Substitutions in a nanobody directed at a DUF6894 domain

A phenylalanine sits in a loop just beyond a helix of the target, an oily ring in a stretch of threonine, glutamate, serine and arginine. The target is a DUF6894 domain-containing protein from Hyphomicrobiales, and the sequence used here may be just one domain of it. The binder is a nanobody (VHH) of 126 residues.

Target sequence: MPRYFFNLNLEGEVVPDLEGQDFRDADEAWEATLAMARNLMQTEFSRPVNWTACYFQVTDEAGDIVHEFPFVEAINLSHPMH

Starting nanobody: QVQLVESGGGLVQAGDSLRLSCAASGRYFSLFAMGWFRQALGKEREFVAVISGSGGSTYYTDSVKGRFTISRDNAKNTVYLQMNSLKPEDTAVYYCARYKSLNMGDYSRPENYNYWGQGTQVTVSS

Structure prediction before any mutation:
């Protein structure tokens, strides 16, 4: 299974993913990115975070960018239109 | 830029307890695993304990299991090490460290931590 690295940018601070995770393909890795972003946005911090300035940069083992995921995308998908 | 400051070390007798504290700066404290390491005179720095960012997972080196408890208070940006039943072999400088990524890989390796405190001396006499 391909391995993907979920590198995080938090308001300019880069937090590399040193371990990575194995997924079937890039579509499964994208679903995992959405879940990770949702979990982070539910985490309580000492100060409010500007999520519009945060994103994932997901890479493969070769270091090639597979996708970038702005956190605002998770917000839009998390608010059902009723 | 993260700063870590340990406190609570001292001289105690075997069987005594001590509680170490580590005050962290920075707004993302709750995202990162935090670890305690120790270095005895003439030895390499060794892993003692680690706690996940949320506090949901803890791991210990075998020699301290059942005696030491790592905990954290994310509202106060503080990590604790409760050390009970202290032994002379626990004598060391104790260091607080922050893991360098969100995913804990090999948490026992000091090179996987990118911020370190200055250390606090713990001395256990017989």
């Amino acid at each position: 299974m391909p391995r993907y690295f979920f590198n995080l940018n938090l308001e300019g601070e880069v937090v590399p993913d040193l371990e990575g995770q194995d997924f079937r393909d890039a579509d499964e890795a994208w679903e995992a990115t959405l879940a990770m972003a949702r979990n982070l946005m539910q985490t309580e911090f000492s100060r409010p975070v500007n999520w519009t300035a945060c994103y994932f940069q997901v890479t493969d083992e070769a270091g090639d960018i597979v996708h970038e995921f702005p956190f605002v995308e998770a917000i839009n998908l998390s608010h059902p239109m009723h | 830029q993260v700063q870590l400051v340990e406190s609570g070390g001292g001289l105690v007798q075997a069987g005594d307890s001590l509680r170490l504290s580590c005050a962290a700066s920075g707004r993302y404290f709750s995202l990162f695993a935090m670890g305690w390491f120790r270095q005895a005179l003439g030895k390499e720095r060794e892993f003692v304990a680690v706690i996940s960012g949320s506090g949901g997972s803890t791991y210990y080196t075998d020699s301290v299991k059942g005696r030491f408890t790592i905990s954290r208070d994310n509202a106060k940006n503080t990590v604790y090490l409760q050390m009970n039943s202290l032994k002379p072999e626990d004598t060391a400088v104790y260091y607080c460290a922050r893991y360098k990524s969100l995913n804990m890989g090999d948490y026992s390796r000091p090179e996987n931590y990118n911020y370190w405190g200055q250390g606090t001396q713990v001395t256990v006499s017989s």

Residues are numbered sequentially along each chain, not by an antibody scheme. Nothing here is measured: the structures are models, and every statement about binding rests on a computed assessment of the interface. Each mutant is made from the working design, the best-ranked sequence so far, and compared with it. At the outset this is the starting nanobody, which the model cannot place on the target with confidence.

The first mutant has valine in place of Phe32, in the binder's CDR1. With the starting nanobody's position uncertain, the phenylalanine has no known partner. The mutant ranks worse and is set aside. It has no reliable placement either, so contacts cannot explain what trading an aromatic ring for a small branched side chain has cost.

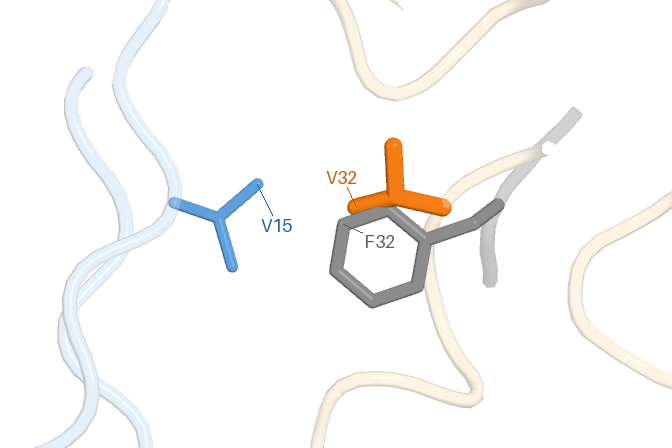
Valine in place of Phe32 near target Val15, with the old side chain in gray, the new one in orange and target residues in blue. Each close-up shows one of several predicted models, with close polar atoms joined by dashes; the text follows the consensus of the predictions, so the two can differ.

In CDR3, the next mutant carries valine in place of Ser101, another residue without assignable contacts. This substitution is predicted to be deleterious. Valine removes a hydroxyl and adds nonpolar bulk beside the backbone, but the complex remains too uncertain to show whether either matters.

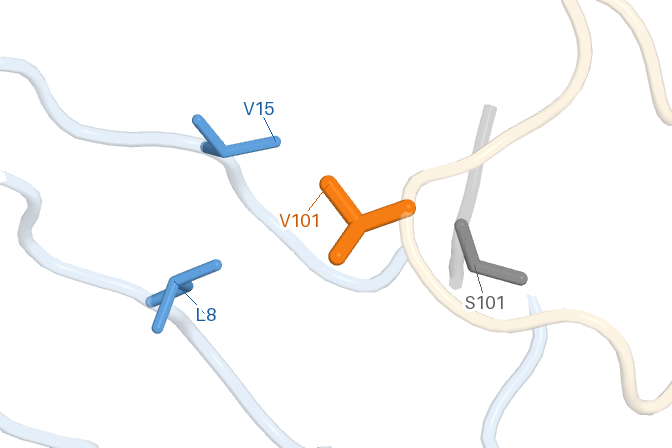
Valine in place of Ser101, with target Leu8 and Val15 and the old binder laid onto the new pose.

Back in CDR1, leucine is tried in place of Tyr28, whose partners are likewise unknown at this stage. Binding is predicted to weaken. Leucine keeps the hydrophobic character and gives up the flat ring and its hydroxyl, though no trustworthy pose ties the result to a contact.

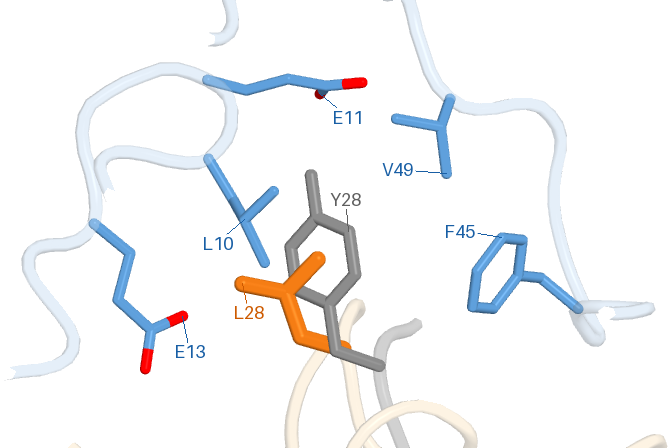
Leucine in place of Tyr28, with target Leu10, Glu11, Glu13, Phe45 and Val49.

Another mutant puts asparagine in place of the binder's Ser101, still without an established partner. It ranks worse than the starting nanobody, which remains the working design. The binding mode is again unresolved, and we learn only that a larger polar side chain, like the nonpolar valine, does not help here.

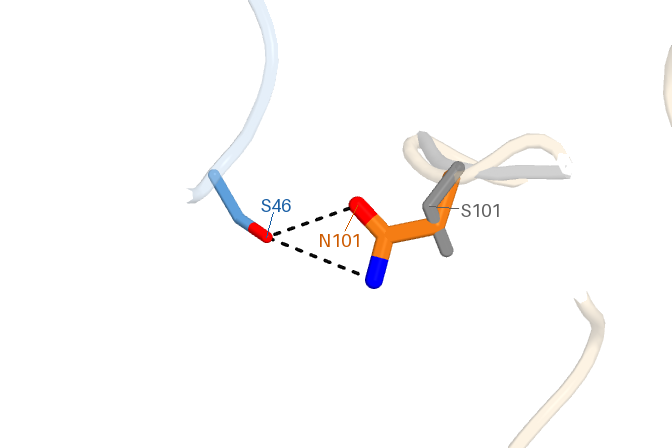
Asparagine in place of Ser101, with target Ser46 and the old binder laid onto the new pose.

Now consider isoleucine in place of Ser30, a CDR1 residue for which no contacts can yet be named. The substitution is predicted to be beneficial, and the mutant becomes the working design. The nanobody now settles into an interpretable pose, with Ile30 resting against the target's Phe45. Isoleucine probably gives that ring a nonpolar surface that the small, polar serine could not supply. From here on, the other binder residues can be read against a modelled interface.

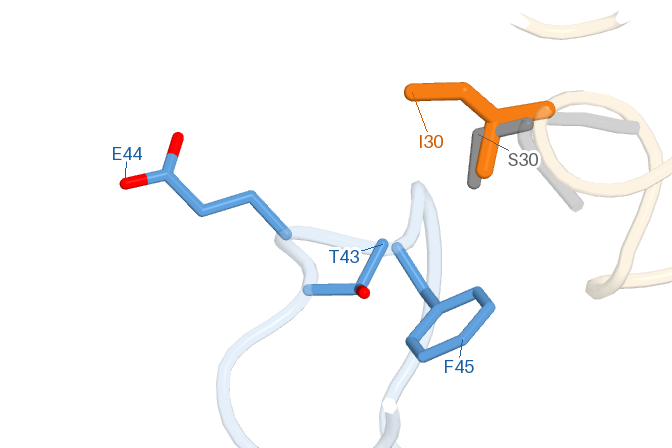
Isoleucine in place of Ser30, with target Thr43, Glu44 and Phe45.

The following mutant has proline in place of the binder's Ser101. In the working design, this serine forms a hydrogen bond to the backbone of target Pro16 and lies against target Leu18. The mutant ranks far worse, and its position on the target becomes uncertain. Proline has neither a hydroxyl nor a backbone NH to donate, and it restricts the shape of the loop. Since valine and asparagine also fared worse, albeit in the starting nanobody, the position seems to call for serine's particular combination of small size and hydrogen bonding.

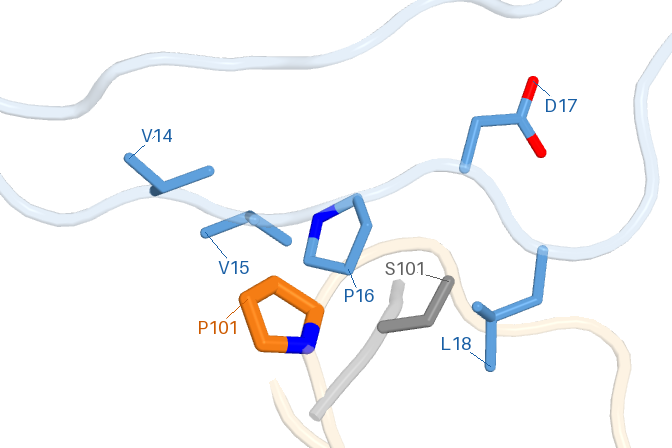
Proline in place of Ser101, laid onto the earlier design's pose, with target residues Val14 through Leu18.

Next comes arginine in place of Tyr28. The binder's tyrosine nestles among target Leu10, Phe45 and Val49 and makes a hydrogen bond to target Glu11. A large weakening of binding is predicted, and no dependable pose survives. Although arginine could in principle pair with the glutamate, the other neighbors are hydrophobic, and a flexible, charged side chain is probably a poor replacement for a ring among them.

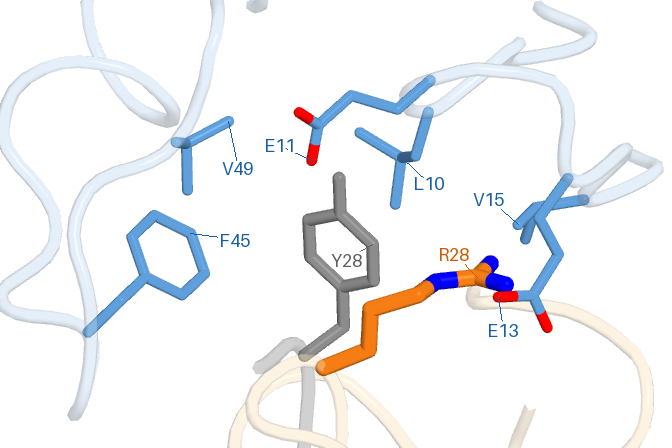
Arginine in place of Tyr28, laid onto the earlier design's pose, with target Leu10, Glu11, Glu13, Val15, Phe45 and Val49.

A further mutant carries tryptophan in place of Ile30, the binder residue that leans on target Phe45. This substitution is predicted to be strongly deleterious, and isoleucine stays. The model can no longer seat the nanobody reliably. Hydrophobicity alone is evidently insufficient: with serine and tryptophan both below isoleucine, the likely requirement is a nonpolar side chain of moderate size, which the broad indole exceeds.

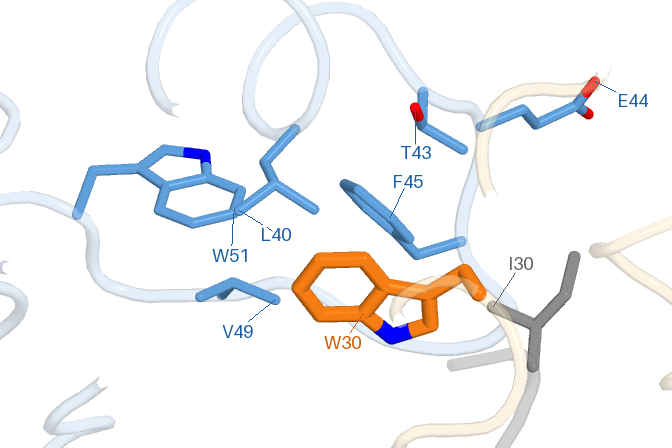
Tryptophan in place of Ile30, with target Leu40, Thr43, Glu44, Phe45, Val49 and Trp51.

Phenylalanine in place of the binder's Tyr28 removes just the hydroxyl from a residue that touches target Leu10, Phe45 and Val49 and is hydrogen bonded to Glu11. The mutant ranks better and becomes the working design, now carrying Ile30 and Phe28. The new ring keeps the same hydrophobic neighbors and lies against Glu11 without the hydrogen bond. That bond thus appears dispensable, perhaps because it does not repay the cost of drawing a hydroxyl out of water. Taken with the leucine and arginine results, this suggests that the aromatic ring is what the site favors.

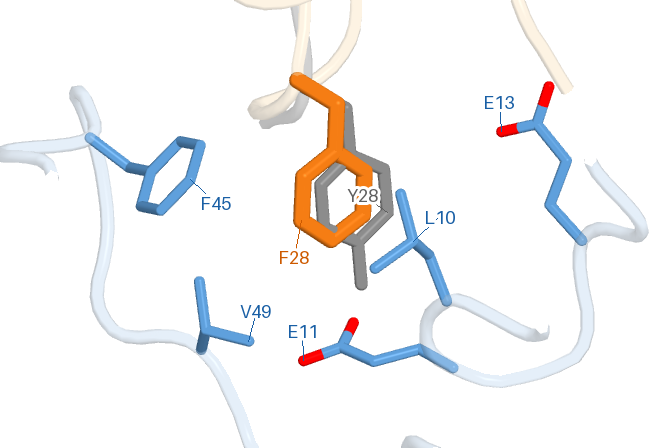
Phenylalanine in place of Tyr28, with target Leu10, Glu11, Glu13, Phe45 and Val49.

In CDR3, aspartate is tried in place of Tyr115, which lies along the target's Glu13 and forms a hydrogen bond with it. The substitution is predicted to weaken binding greatly, and it leaves the complex poorly defined. Aspartate is much shorter than tyrosine, normally cannot donate a side-chain hydrogen bond, and brings negative charge toward a glutamate. Any of these could contribute.

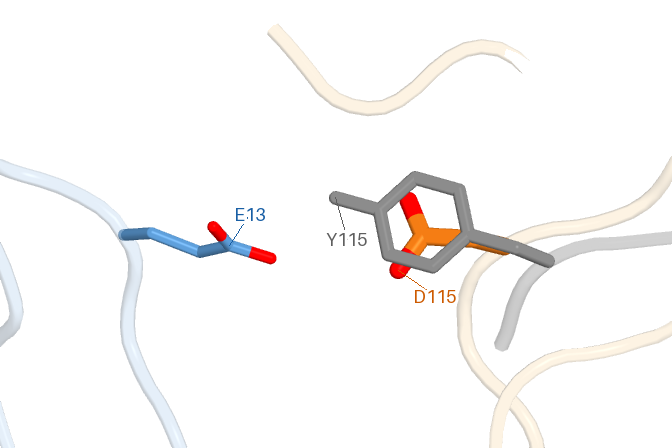
Aspartate in place of Tyr115, with target Glu13.

The next mutant has glutamate in place of the same Tyr115, again replacing the binder's ring and hydroxyl beside target Glu13. It too ranks far worse, with no credible placement, so the tyrosine is kept. An extra methylene does not rescue an acidic residue here. Repulsion from Glu13 and loss of the tyrosine's contacts both fit the two results, which cannot tell them apart.

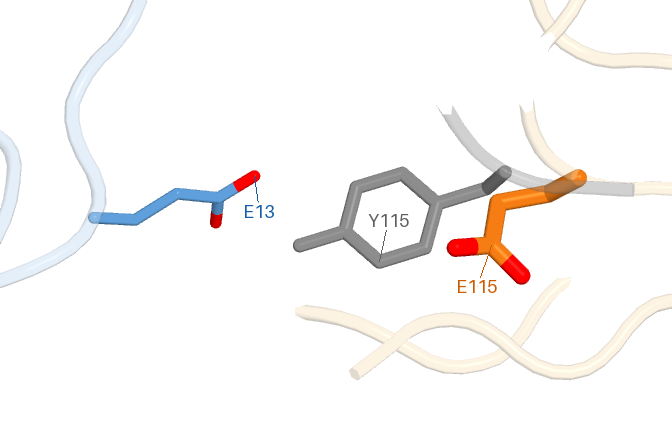
Glutamate in place of Tyr115, with target Glu13.

Valine in place of Phe32 is now tested in the current working design, where the binder's phenylalanine touches Val15 on a strand of the target. The prediction is strongly deleterious, in the same direction as in the starting nanobody. The mutant has no well-defined pose, but the contact it disturbs offers a clue: valine is probably too short to span the distance to Val15.

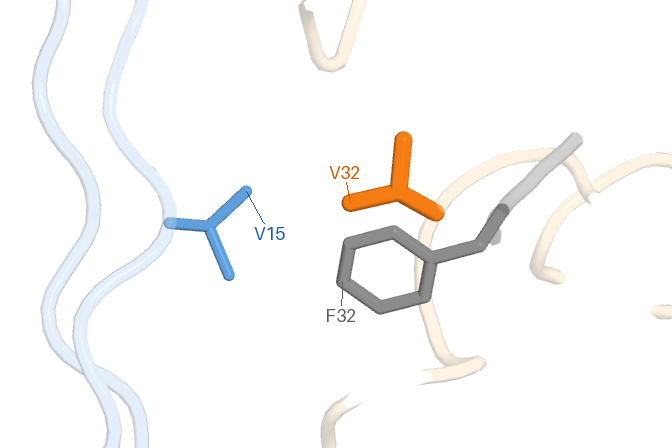
Valine in place of Phe32, with target Val15.

Another CDR1 mutant has glutamate in place of Arg27. The binder's arginine lies against target Glu11 and forms a salt bridge with it, while also sitting close to the like charge of target Arg47. This mutant ranks far worse, and the model loses confidence in where it sits. Reversing the charge might have suited Arg47, but it replaces attraction to Glu11 with possible repulsion, on a surface that also carries Glu13. That mismatch is a plausible cause.

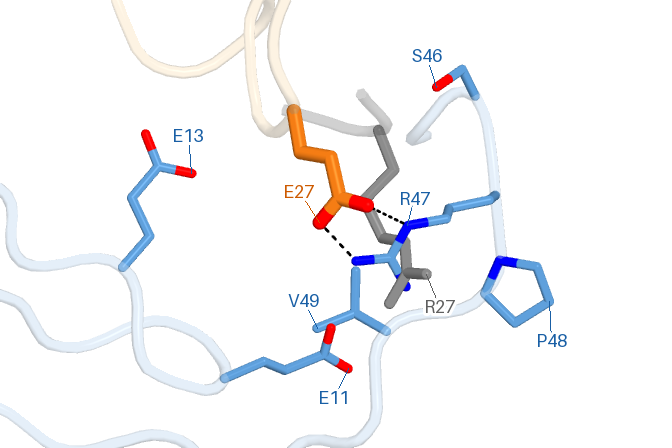
Glutamate in place of Arg27, with target Glu11, Glu13, Ser46, Arg47, Pro48 and Val49.

Leucine in place of the binder's Phe32 brings a different aliphatic side chain to the contact with target Val15. Predicted binding weakens sharply, and the pose is again unreliable. As neither valine nor the longer leucine serves, the reach or flat shape of the ring seems to matter, whether for meeting Val15 or for supporting CDR1 itself.

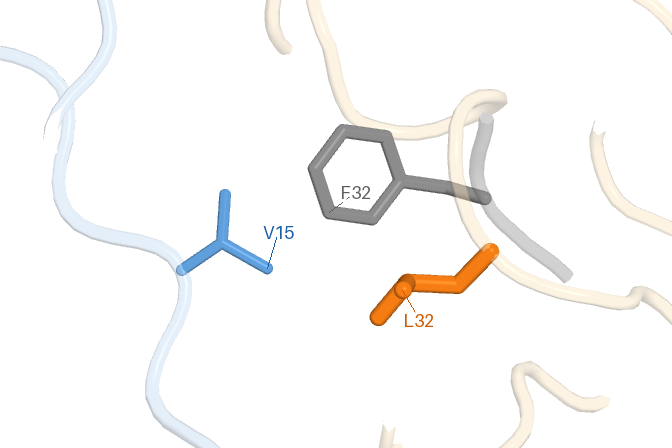
Leucine in place of Phe32, with target Val15.

The next substitution is tyrosine in place of Lys100, a CDR3 residue in contact with the target's Leu18. It is predicted to be strongly deleterious, and lysine is retained. Tyr100 still touches Leu18, but the binder's Tyr99 and Asn112 no longer do. Farther away, binder Arg27 also ceases to be close to target Arg47. The bulky ring may shift the nanobody or its loop, keeping its own contact at the expense of its neighbors'.

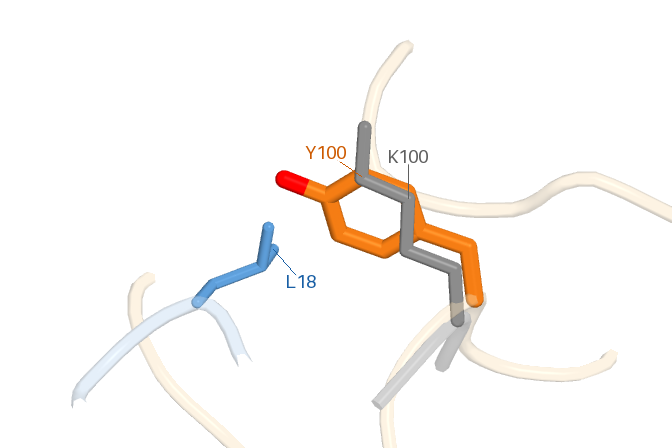
Tyrosine in place of Lys100, with target Leu18.

Returning to CDR1, a mutant with asparagine in place of Arg27 removes both the binder's salt bridge to target Glu11 and its positive charge near target Arg47. The substitution is predicted to strengthen binding and is carried forward. Asn27 forms hydrogen bonds to the backbone of target Ser46 and Arg47 and to the Ser46 side chain, and it rests against Arg47. A neutral amide probably suits a position between opposite charges, since it repels neither and can bond to the loop directly. The poor result with glutamate therefore need not mean that the salt bridge was essential.

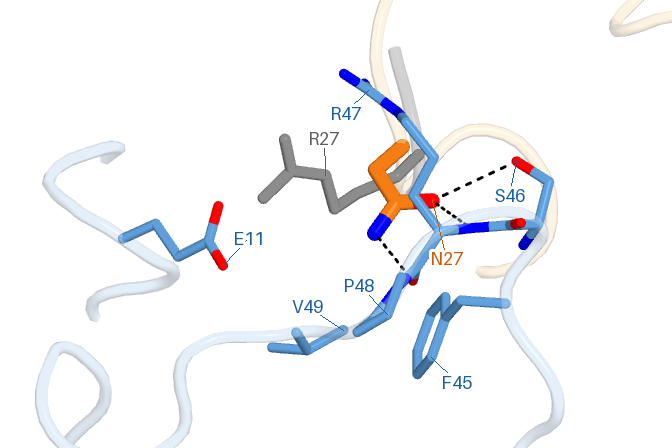
Asparagine in place of Arg27, with target Glu11, Phe45, Ser46, Arg47, Pro48 and Val49.

This mutant is the best design overall. It differs from the start by Asn27, Phe28 and Ile30, all in CDR1, and ranks far better, although its predicted interface is only moderately confident.

Final nanobody: QVQLVESGGGLVQAGDSLRLSCAASGNFFILFAMGWFRQALGKEREFVAVISGSGGSTYYTDSVKGRFTISRDNAKNTVYLQMNSLKPEDTAVYYCARYKSLNMGDYSRPENYNYWGQGTQVTVSS

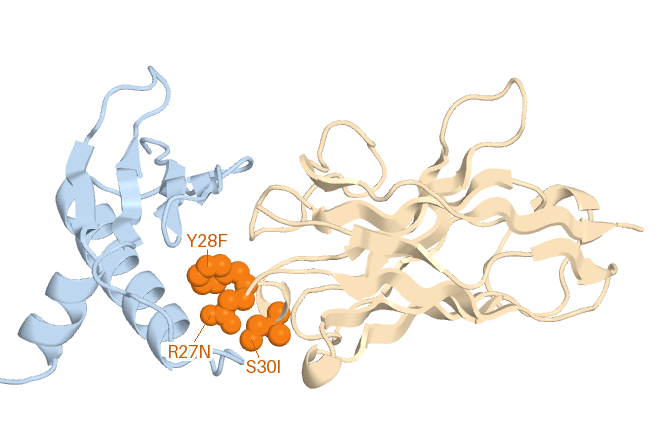
The whole final complex, with the target in pale blue, the binder in pale orange and the side chains that differ from the start as orange spheres.

For this target, the predictions favor a closely fitted hydrophobic CDR1 around Phe45. Binder position 28 prefers phenylalanine, set among target Leu10, Glu11, Phe45 and Val49. Position 30 prefers a medium-sized nonpolar residue, isoleucine, against target Thr43 and Phe45, while the binder's untested Leu31 meets target Leu40 and Phe45. Position 32 favors its aromatic ring against target Val15, and position 27 a neutral amide that can bond to the target loop at Ser46 and Arg47.

In CDR3, the predictions favor keeping the small Ser101, hydrogen bonded to the backbone of target Pro16, and keeping Lys100, which joins binder Tyr99, Ser101 and Asn112 around target Leu18. Target Glu13 is met by a hydrogen bond from binder Tyr115 and a salt bridge from Arg98, and binder Leu102 touches target Leu8 and Val15, though Arg98 and Leu102 were never varied. The models disfavor acidic residues at binder positions 27 and 115, leucine or arginine at 28, smaller aliphatic residues at 32, bulky rings at 30 and 100, and valine, asparagine or proline at 101.